A minibinder for an MmcQ/YjbR family protein, step by step

The surface covered by this binder combined a helical stretch, neighbouring strands and their loops, with nonpolar side chains lying among charged ones. It belonged to an MmcQ/YjbR family DNA-binding protein from Pseudonocardiaceae. Nothing here was measured: the structures were predicted, and every binding outcome was inferred from them.

The target sequence was: MSSAEEGGASVDARLMDLMDRGYKFLHPRDGEGRVVAVVGIRAHGSVIDVLRLDAEDDVVAFRVPGDESNVLEPRKMLWRCRGEAHEVLDELLSLADDYLNADGTPVKGCWVPGEGGRAKWLAPAR

The starting binder, 93 residues long, was: EDEELKEAIKKLYEAFKGYSPDFARIFKKVLRKEKEEDFEEAIEELFLELEKLLNSNLSPKIKKLIYMILFLAFIFLRRRRRARRRRRRRRRQ

Backbone model:
Amino acid sequence: MSSAEEGGASVDARLMDLMDRGYKFLHPRDGEGRVVAVVGIRAHGSVIDVLRLDAEDDVVAFRVPGDESNVLEPRKMLWRCRGEAHEVLDELLSLADDYLNADGTPVKGCWVPGEGGRAKWLAPAR
Amino acid sequence: EDEELKEAIKKLYEAFKGYSPDFARIFKKVLRKEKEEDFEEAIEELFLELEKLLNSNLSPKIKKLIYMILFLAFIFLRRRRRARRRRRRRRRQ
Repeated sequence: MSSAEEGGASVDARLMDLMDRGYKFLHPRDGEGRVVAVVGIRAHGSVIDVLRLDAEDDVVAFRVPGDESNVLEPRKMLWRCRGEAHEVLDELLSLADDYLNADGTPVKGCWVPGEGGRAKWLAPAR
Repeated sequence: EDEELKEAIKKLYEAFKGYSPDFARIFKKVLRKEKEEDFEEAIEELFLELEKLLNSNLSPKIKKLIYMILFLAFIFLRRRRRARRRRRRRRRQ
């Protein structure tokens, strides 16, 4: 079974599913201005979910508590998955949502990578 | 290979051809695919303009199409960088 035949279409559909869940996507650039990754972020309930795709075969996703001051260097990860895009996106979509009435304070936004290595505030989707 | 990307760009062009002369110019440049170097440059320009467009008030359907194009464009550019690095490595050996 070739991932090339289904991987592109399946990855596209999974990204659309993530967008429906409220993921916002960022495209960090290196010092030469070239895009180096696709990053998806969703703050919901009391957690922040992050997807980073550096290549089709180099993808990581993780969930952190919403009270993390720096999601780029989290002190605690509640969940993590690494692998090819198809695998990581399926695992991320299977991850249960956190509810607003859980133990944590609802997340109001998060710091994300910006240009020039500076952090940027990303508010939750309205 | 890059046909899926071009089809997605065509769909966006049909939705946006009246929005901005800059988008129309960039879309035509990408769709004409004159030289390989020109195509990569056009894709990078398209990437920047689409990121700007995402800051505006768009329907969810249009946002999804834009994000899909950005993803496909990123994969296209990544694949080309990897192919060029493989050629350079073989020459060194």

Binder helix 4 ran from the target's helical residues V11 to D20, over strand residues V38 and L53, to the loops bearing R34 and E56. Binder helix 3 met the target loop at H27 and R29. Each step mutated the best design so far, called the parent, and was compared with it.

Step 1, L70S+R81H, was predicted to bind far worse. Both sites lay on helix 4. Serine still touched target H27, as leucine had, but offered much less nonpolar surface. Histidine removed a positive charge from beside target R34, yet also gave up the packing there. Either loss may have mattered, and the starting design remained the parent.

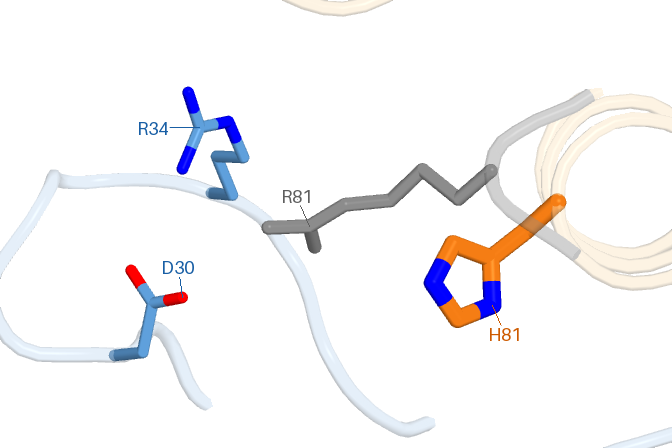
R81H near target D30 and R34, with the old side chain gray, the new one orange and target residues blue. The close-ups each come from a single predicted structure, whose polar contacts are dashed; the discussion ignores those that don't recur across predictions.

In step 2, I75V+R79A was predicted to impair binding. These helix 4 residues shared a partner, E56 on a target loop. The smaller valine kept its contact, but alanine could not replace arginine's salt bridge, and binder R78 lost its hydrogen bond to the target V36 backbone. The missing polar contacts were a plausible cause.

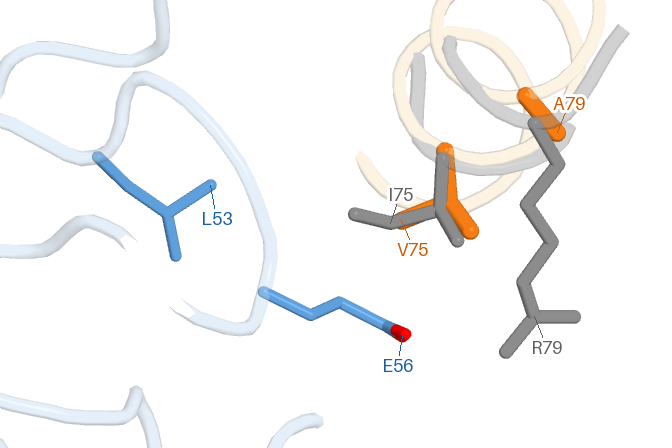
I75V and R79A beside target L53 and E56.

Step 3 introduced F71I+R82K, which was predicted to bind much more weakly. On helix 4, lysine preserved the salt bridge to target D57, so suspicion fell on position 71. Phenylalanine had rested against target V11, L15 and L53, whereas isoleucine met L15, F25 and V38. A short, branched side chain probably filled this nonpolar patch less well than a broad ring.

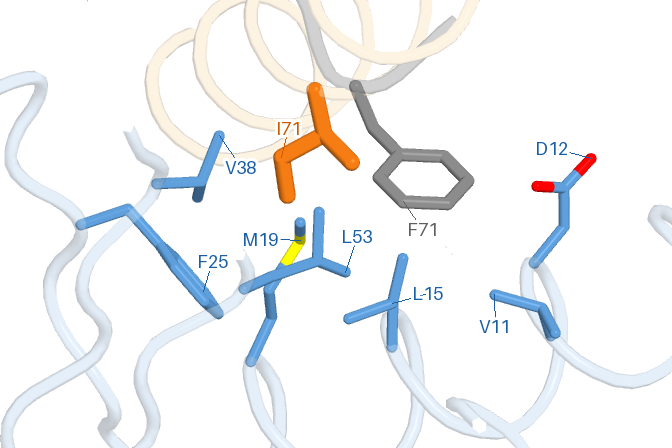
F71I among target V11, L15, F25, V38 and L53.

E51D+L70N, in step 4, was predicted to be harmful. Aspartate on helix 3 retained the salt bridge to target R29, and asparagine on helix 4 still touched target H27, although binder F47 no longer did. Shortening the acid and making position 70 polar may have loosened the fit around that loop.

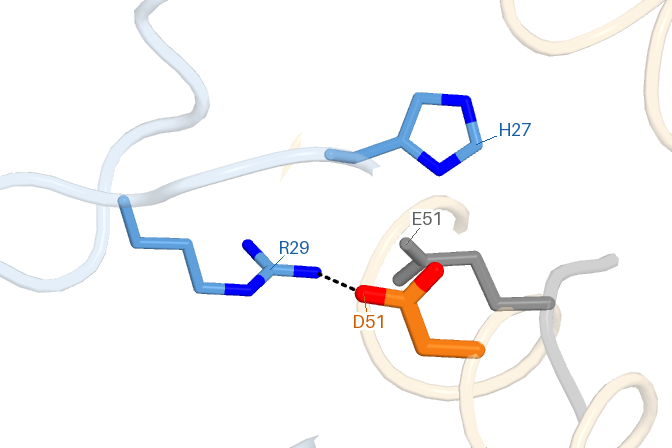
E51D with target H27 and R29.

Step 5, I75K+R81Y, was predicted to leave binding about the same. Where isoleucine had only packed against target E56, lysine added salt bridges to both E56 and D12. Tyrosine lay against target R34 without arginine's repulsion. However, binder R78 lost its hold on target V36 and A55, and binder R84 came near the like charge of R34, perhaps cancelling the gains. Neither mutation was kept.

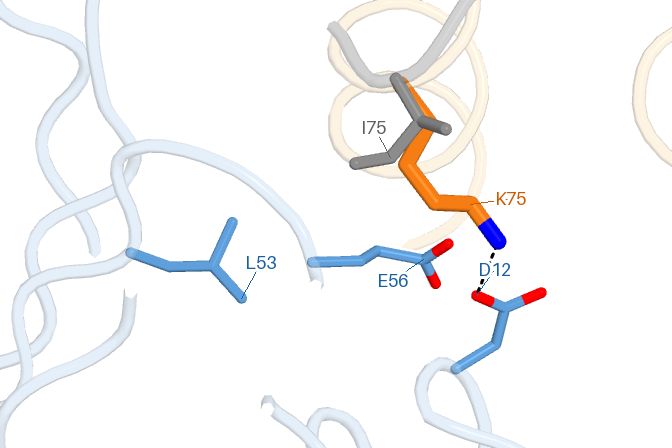
I75K near target D12, L53 and E56.

In step 6, Y67L+F71Y was predicted to improve binding. Leucine on helix 4 kept the old tyrosine's contacts with target M19 and F25 and added L15, all suitably nonpolar partners. The new tyrosine at 71 preserved the ring's packing against target V11, L15 and L53 and also reached D12, a polar neighbour that might suit its hydroxyl. Neither mutation could be credited alone, and both passed into the new parent.

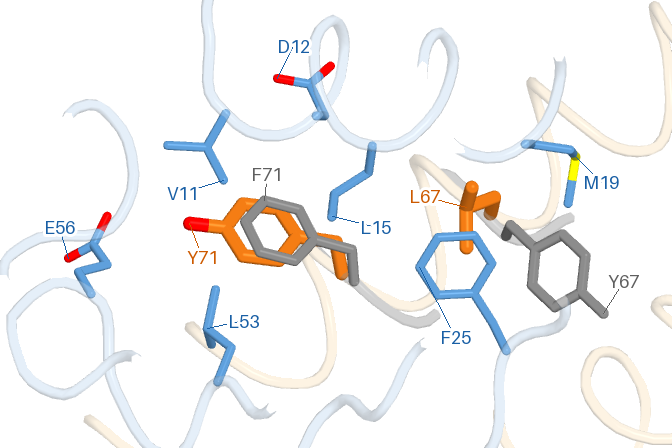
F71Y and Y67L facing target V11, D12, L15, M19, F25 and L53.

Step 7 made A8K+L70F, which was predicted to bind worse. On helix 1, alanine had made no lasting contact, and lysine only grazed target D12. Phenylalanine added target V35 to leucine's contact with H27, but binder F47 lost H27 and binder R78 lost target A55. In this pose, the larger ring may have displaced existing packing.

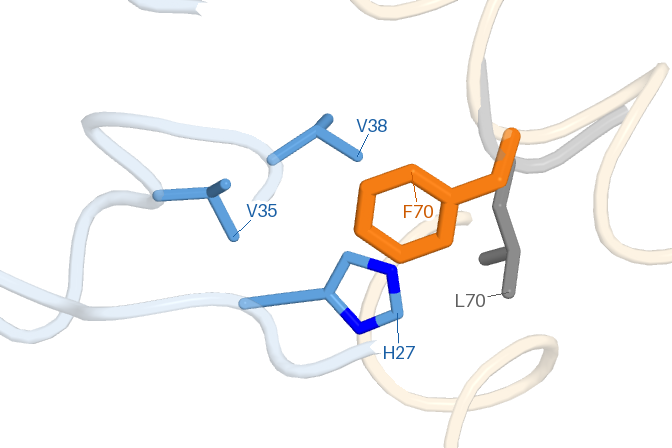
L70F beside target H27, V35 and V38.

L70F+I75T, in step 8, was predicted to be very harmful. Both new side chains kept their predecessors' partners, target H27 and E56 respectively. Binder E44 gained contacts with the target loop, but F47 again parted from target H27, and binder Y71 from target D12. Crowding by the ring and threonine's smaller, more polar surface were both possible causes.

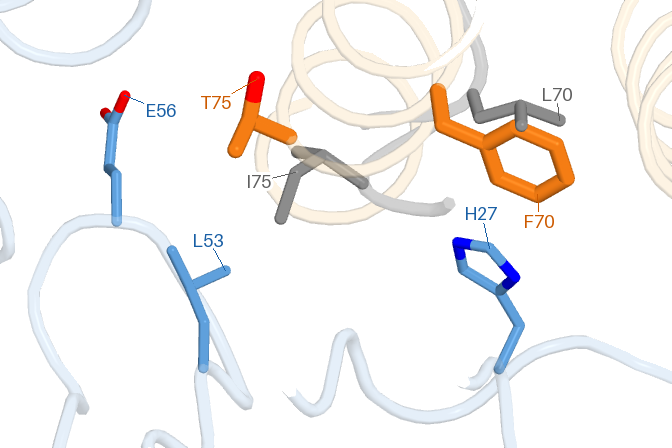
L70F and I75T with target H27, L53 and E56.

Step 9, M68Y+Y71L, was predicted to impair binding severely. Tyrosine at 68, on helix 4, touched target D12 and M16 just as methionine had. Leucine at 71 still met the target helix but fell short of strand residue L53. As in step 3, this suggested that a ring was needed to span the gap from helix to strand.

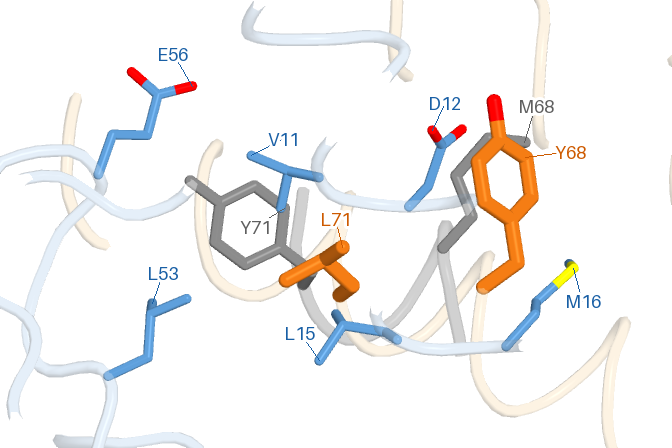
Y71L and M68Y near target V11, D12, L15, M16 and L53.

With E51S+K64F, the step 10 design was predicted to bind far more weakly. In the parent, E51 paired with target R29, while K64 on helix 4 paired with target D20 and rested on M16. Neither replacement could form a salt bridge, which may explain the result. The variant could not be placed reliably, so its contacts were unknown.

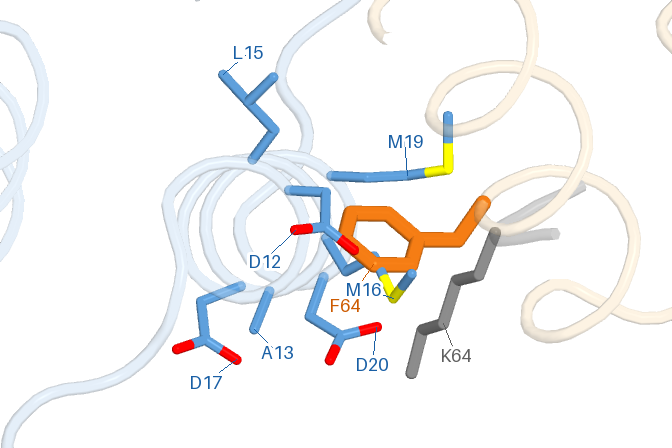
K64F near target M16, M19 and D20, with the variant laid onto the parent's pose.

In step 11, L67G+F74R was predicted to bind much worse. Again no trustworthy pose emerged. On helix 4, L67 had covered target L15, M19 and F25, and F74 had covered target V35 through V38, L53 and D54. Glycine removes a side chain and tends to destabilize helices, while arginine would bring charge to a largely nonpolar patch. Either could have been enough.

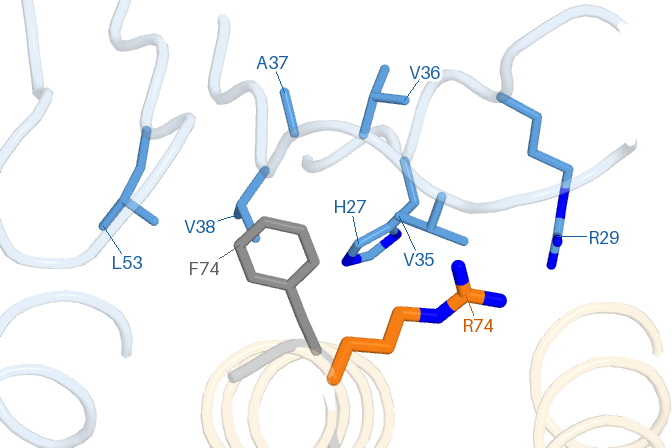
F74R near target V35, V36, A37, V38 and L53, with the variant superimposed on the parent's pose.

Step 12 introduced L48D+R78K, which was predicted to bind more tightly. Leucine on helix 3 had only brushed target R29, whereas aspartate formed a salt bridge with it and a hydrogen bond to H27, chemistry suited to these polar side chains. Lysine on helix 4 kept arginine's hydrogen bond to the target D54 backbone, added one to the V36 backbone, and leaned on V36 instead of A55.

The binder also shifted. Its E44 engaged target R29, R34 and V35, while its E51 and K64 lost their salt bridges to target R29 and D20. The gain could not be assigned to one mutation, and both were carried forward.

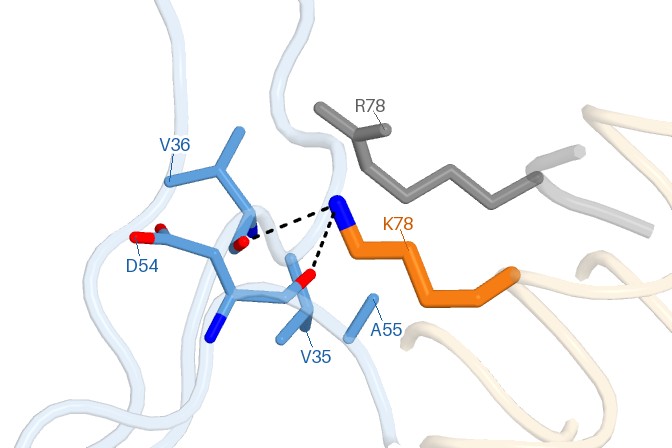
R78K beside target V35, V36, D54 and A55.

L54Y+R82Y, in step 13, was predicted to impair binding. Tyrosine at 54, on helix 3, added target F25 to leucine's contact with M19. Tyrosine at 82 gave up arginine's salt bridge to target D57, and binder E51 lost the one it had by then formed with target K120. The extra packing apparently did not cover these losses.

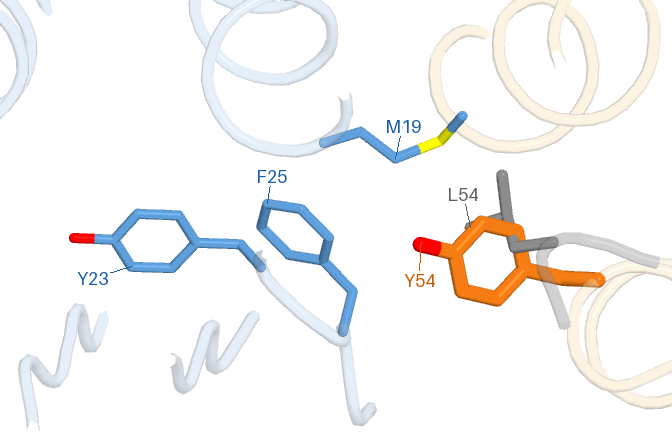
L54Y with target M19, Y23 and F25.

Step 14, E45D+R79P, was predicted to be strongly harmful. Either acid at 45, on helix 3, made only glancing contact with target R29. Proline removed the salt bridge to target E56 and, lacking a backbone amide hydrogen, may also have disturbed helix 4, making it the likelier cause.

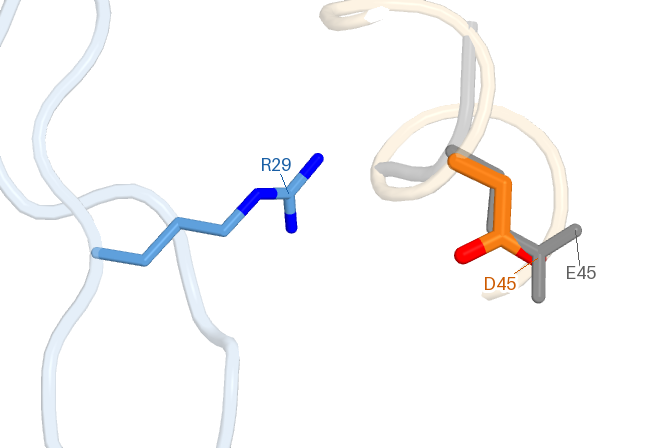
E45D near target R29.

In step 15, F47L+R79Q was predicted to bind far worse. Leucine on helix 3 retained phenylalanine's partners, target H27 and V35, and added a backbone hydrogen bond to H27. Neutral glutamine lost the salt bridge to target E56, and binder E51 separated from target K120. Lost charge pairing may have contributed, though the smaller side chain at 47 could not be cleared.

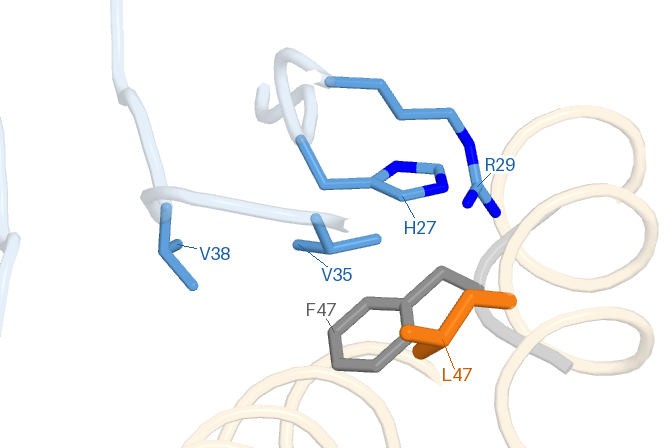
F47L among target H27, R29, V35 and V38.

Step 16 made Y71V+R81V, which was predicted to bind much more weakly. Valine at 71 touched only target L15, where tyrosine had spanned V11 and L53. Valine at 81 ended the repulsion with target R34 but forfeited a hydrogen bond to the target V35 backbone. Once more, removing the ring at 71 accompanied a large predicted loss.

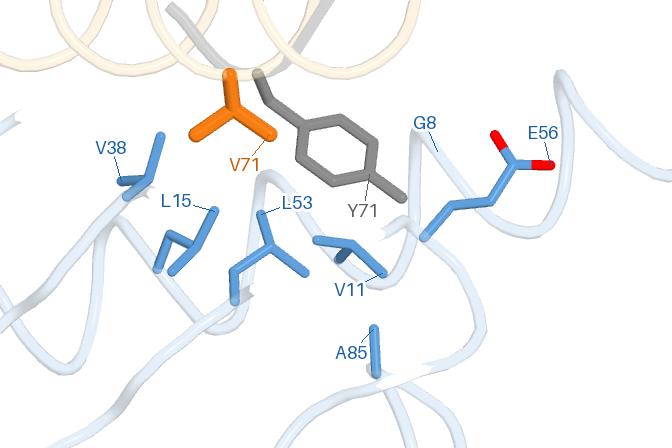
Y71V facing target V11, L15, V38 and L53.

L67F+I75K, in step 17, was predicted to impair binding greatly. Phenylalanine touched the same target residues as leucine: L15, M16, M19 and F25. Unlike in step 5, lysine scarcely reached target E56, against which isoleucine had packed, and binder R79 lost its salt bridge there. Excess bulk at 67 or competition between neighbouring positive charges was possible, but the contacts did not fully explain so large a drop.

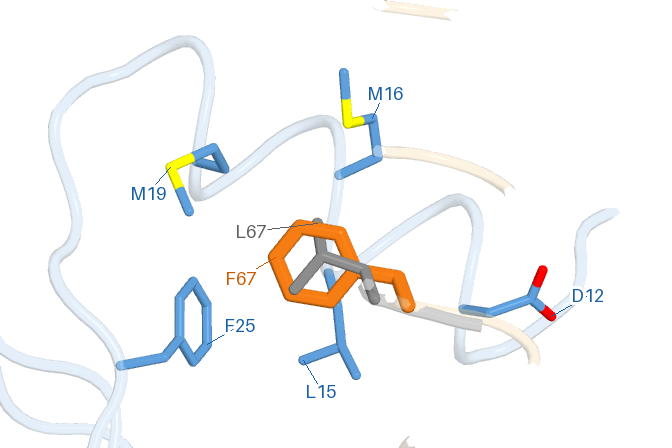
L67F beside target L15, M16, M19 and F25.

Step 18, G18D+L70F, was predicted to be helpful. Position 18, on helix 1, had no stable target contact before or after. Leucine at 70 had only skimmed target F25 and V38, whereas phenylalanine settled against L26, H27 and V38, this time without costing binder F47 its contact. Binder E51 gained a hydrogen bond to the target H27 backbone, and binder K64 regained target D20.

The shift in step 12 may have made room that the ring lacked in steps 7 and 8, although an effect of G18D on the binder's own fold could not be excluded. This design became the parent.

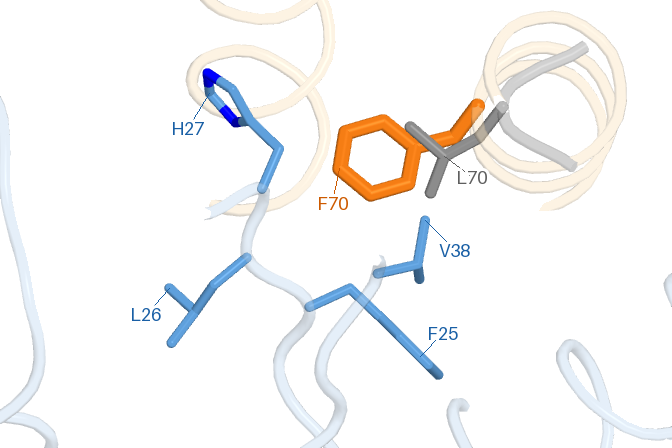
L70F with target F25, L26, H27 and V38.

In step 19, I9L+E51D was predicted to bind worse. Neither residue at 9, on helix 1, held a target contact. Glutamate at 51 had packed against target L26 and H27, hydrogen-bonded to the backbone and side chain of H27, and paired with K120. Aspartate kept only the side-chain bond and paired with target R29 instead, while binder F47 and D48 lost H27. The shorter acid probably could not sustain this network.

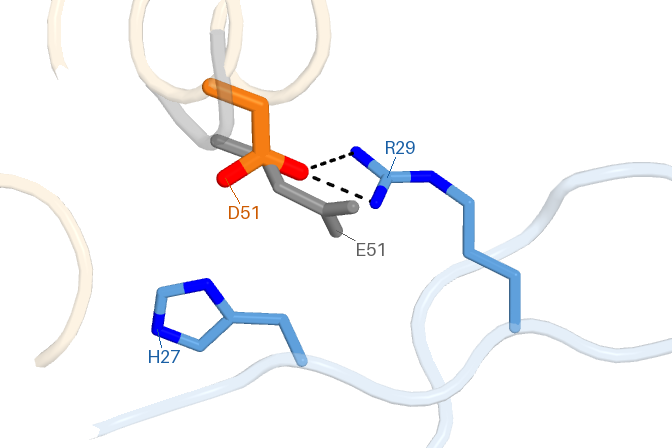
E51D near target H27 and R29, with the parent laid onto the variant's pose.

The best design came from step 18. It carried G18D+L48D+Y67L+L70F+F71Y+R78K and was predicted to bind far better than the start, with a confidently modelled interface.

Its sequence was: EDEELKEAIKKLYEAFKDYSPDFARIFKKVLRKEKEEDFEEAIEELFDELEKLLNSNLSPKIKKLILMIFYLAFIFLKRRRRARRRRRRRRRQ

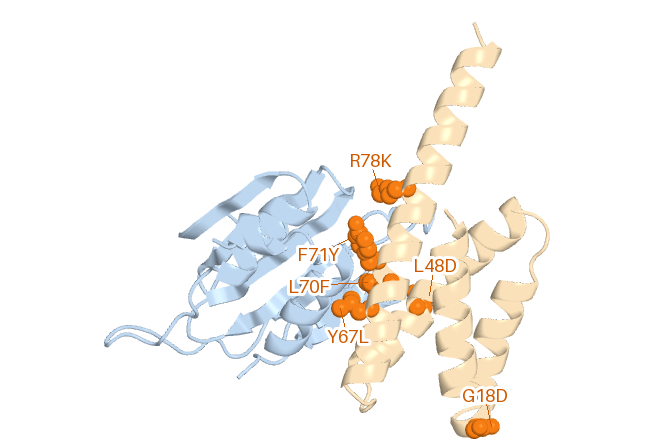
The whole final complex, with the target pale blue, the binder pale orange and side chains that differ from the start as orange spheres.

The predictions favored a nonpolar core on binder helix 4: leucine at 67 against target L15, M19 and F25, an aromatic ring at 71 spanning target V11 and L53, and phenylalanine at 74 over target V35 to V38. Phenylalanine at 70 belonged to an improved design only after the pose had shifted.

Around that core, they favored polar side chains of suitable charge and reach. On helix 3, E44, D48 and a full-length glutamate at 51 joined F47 in holding the target loop around H27 and R29, with E51 also reaching target K120. On helix 4, K64 paired with target D20, K78 bonded to the target V36 backbone, and I75 and R79 met target E56.

Because mutations came in pairs, each single-site preference remained an inference. With that caution, the predictions favored avoiding aliphatic replacements at 71, shorter side chains at 51, loss of the positive charge at 79, small polar or charged residues in the core, and glycine or proline within helix 4.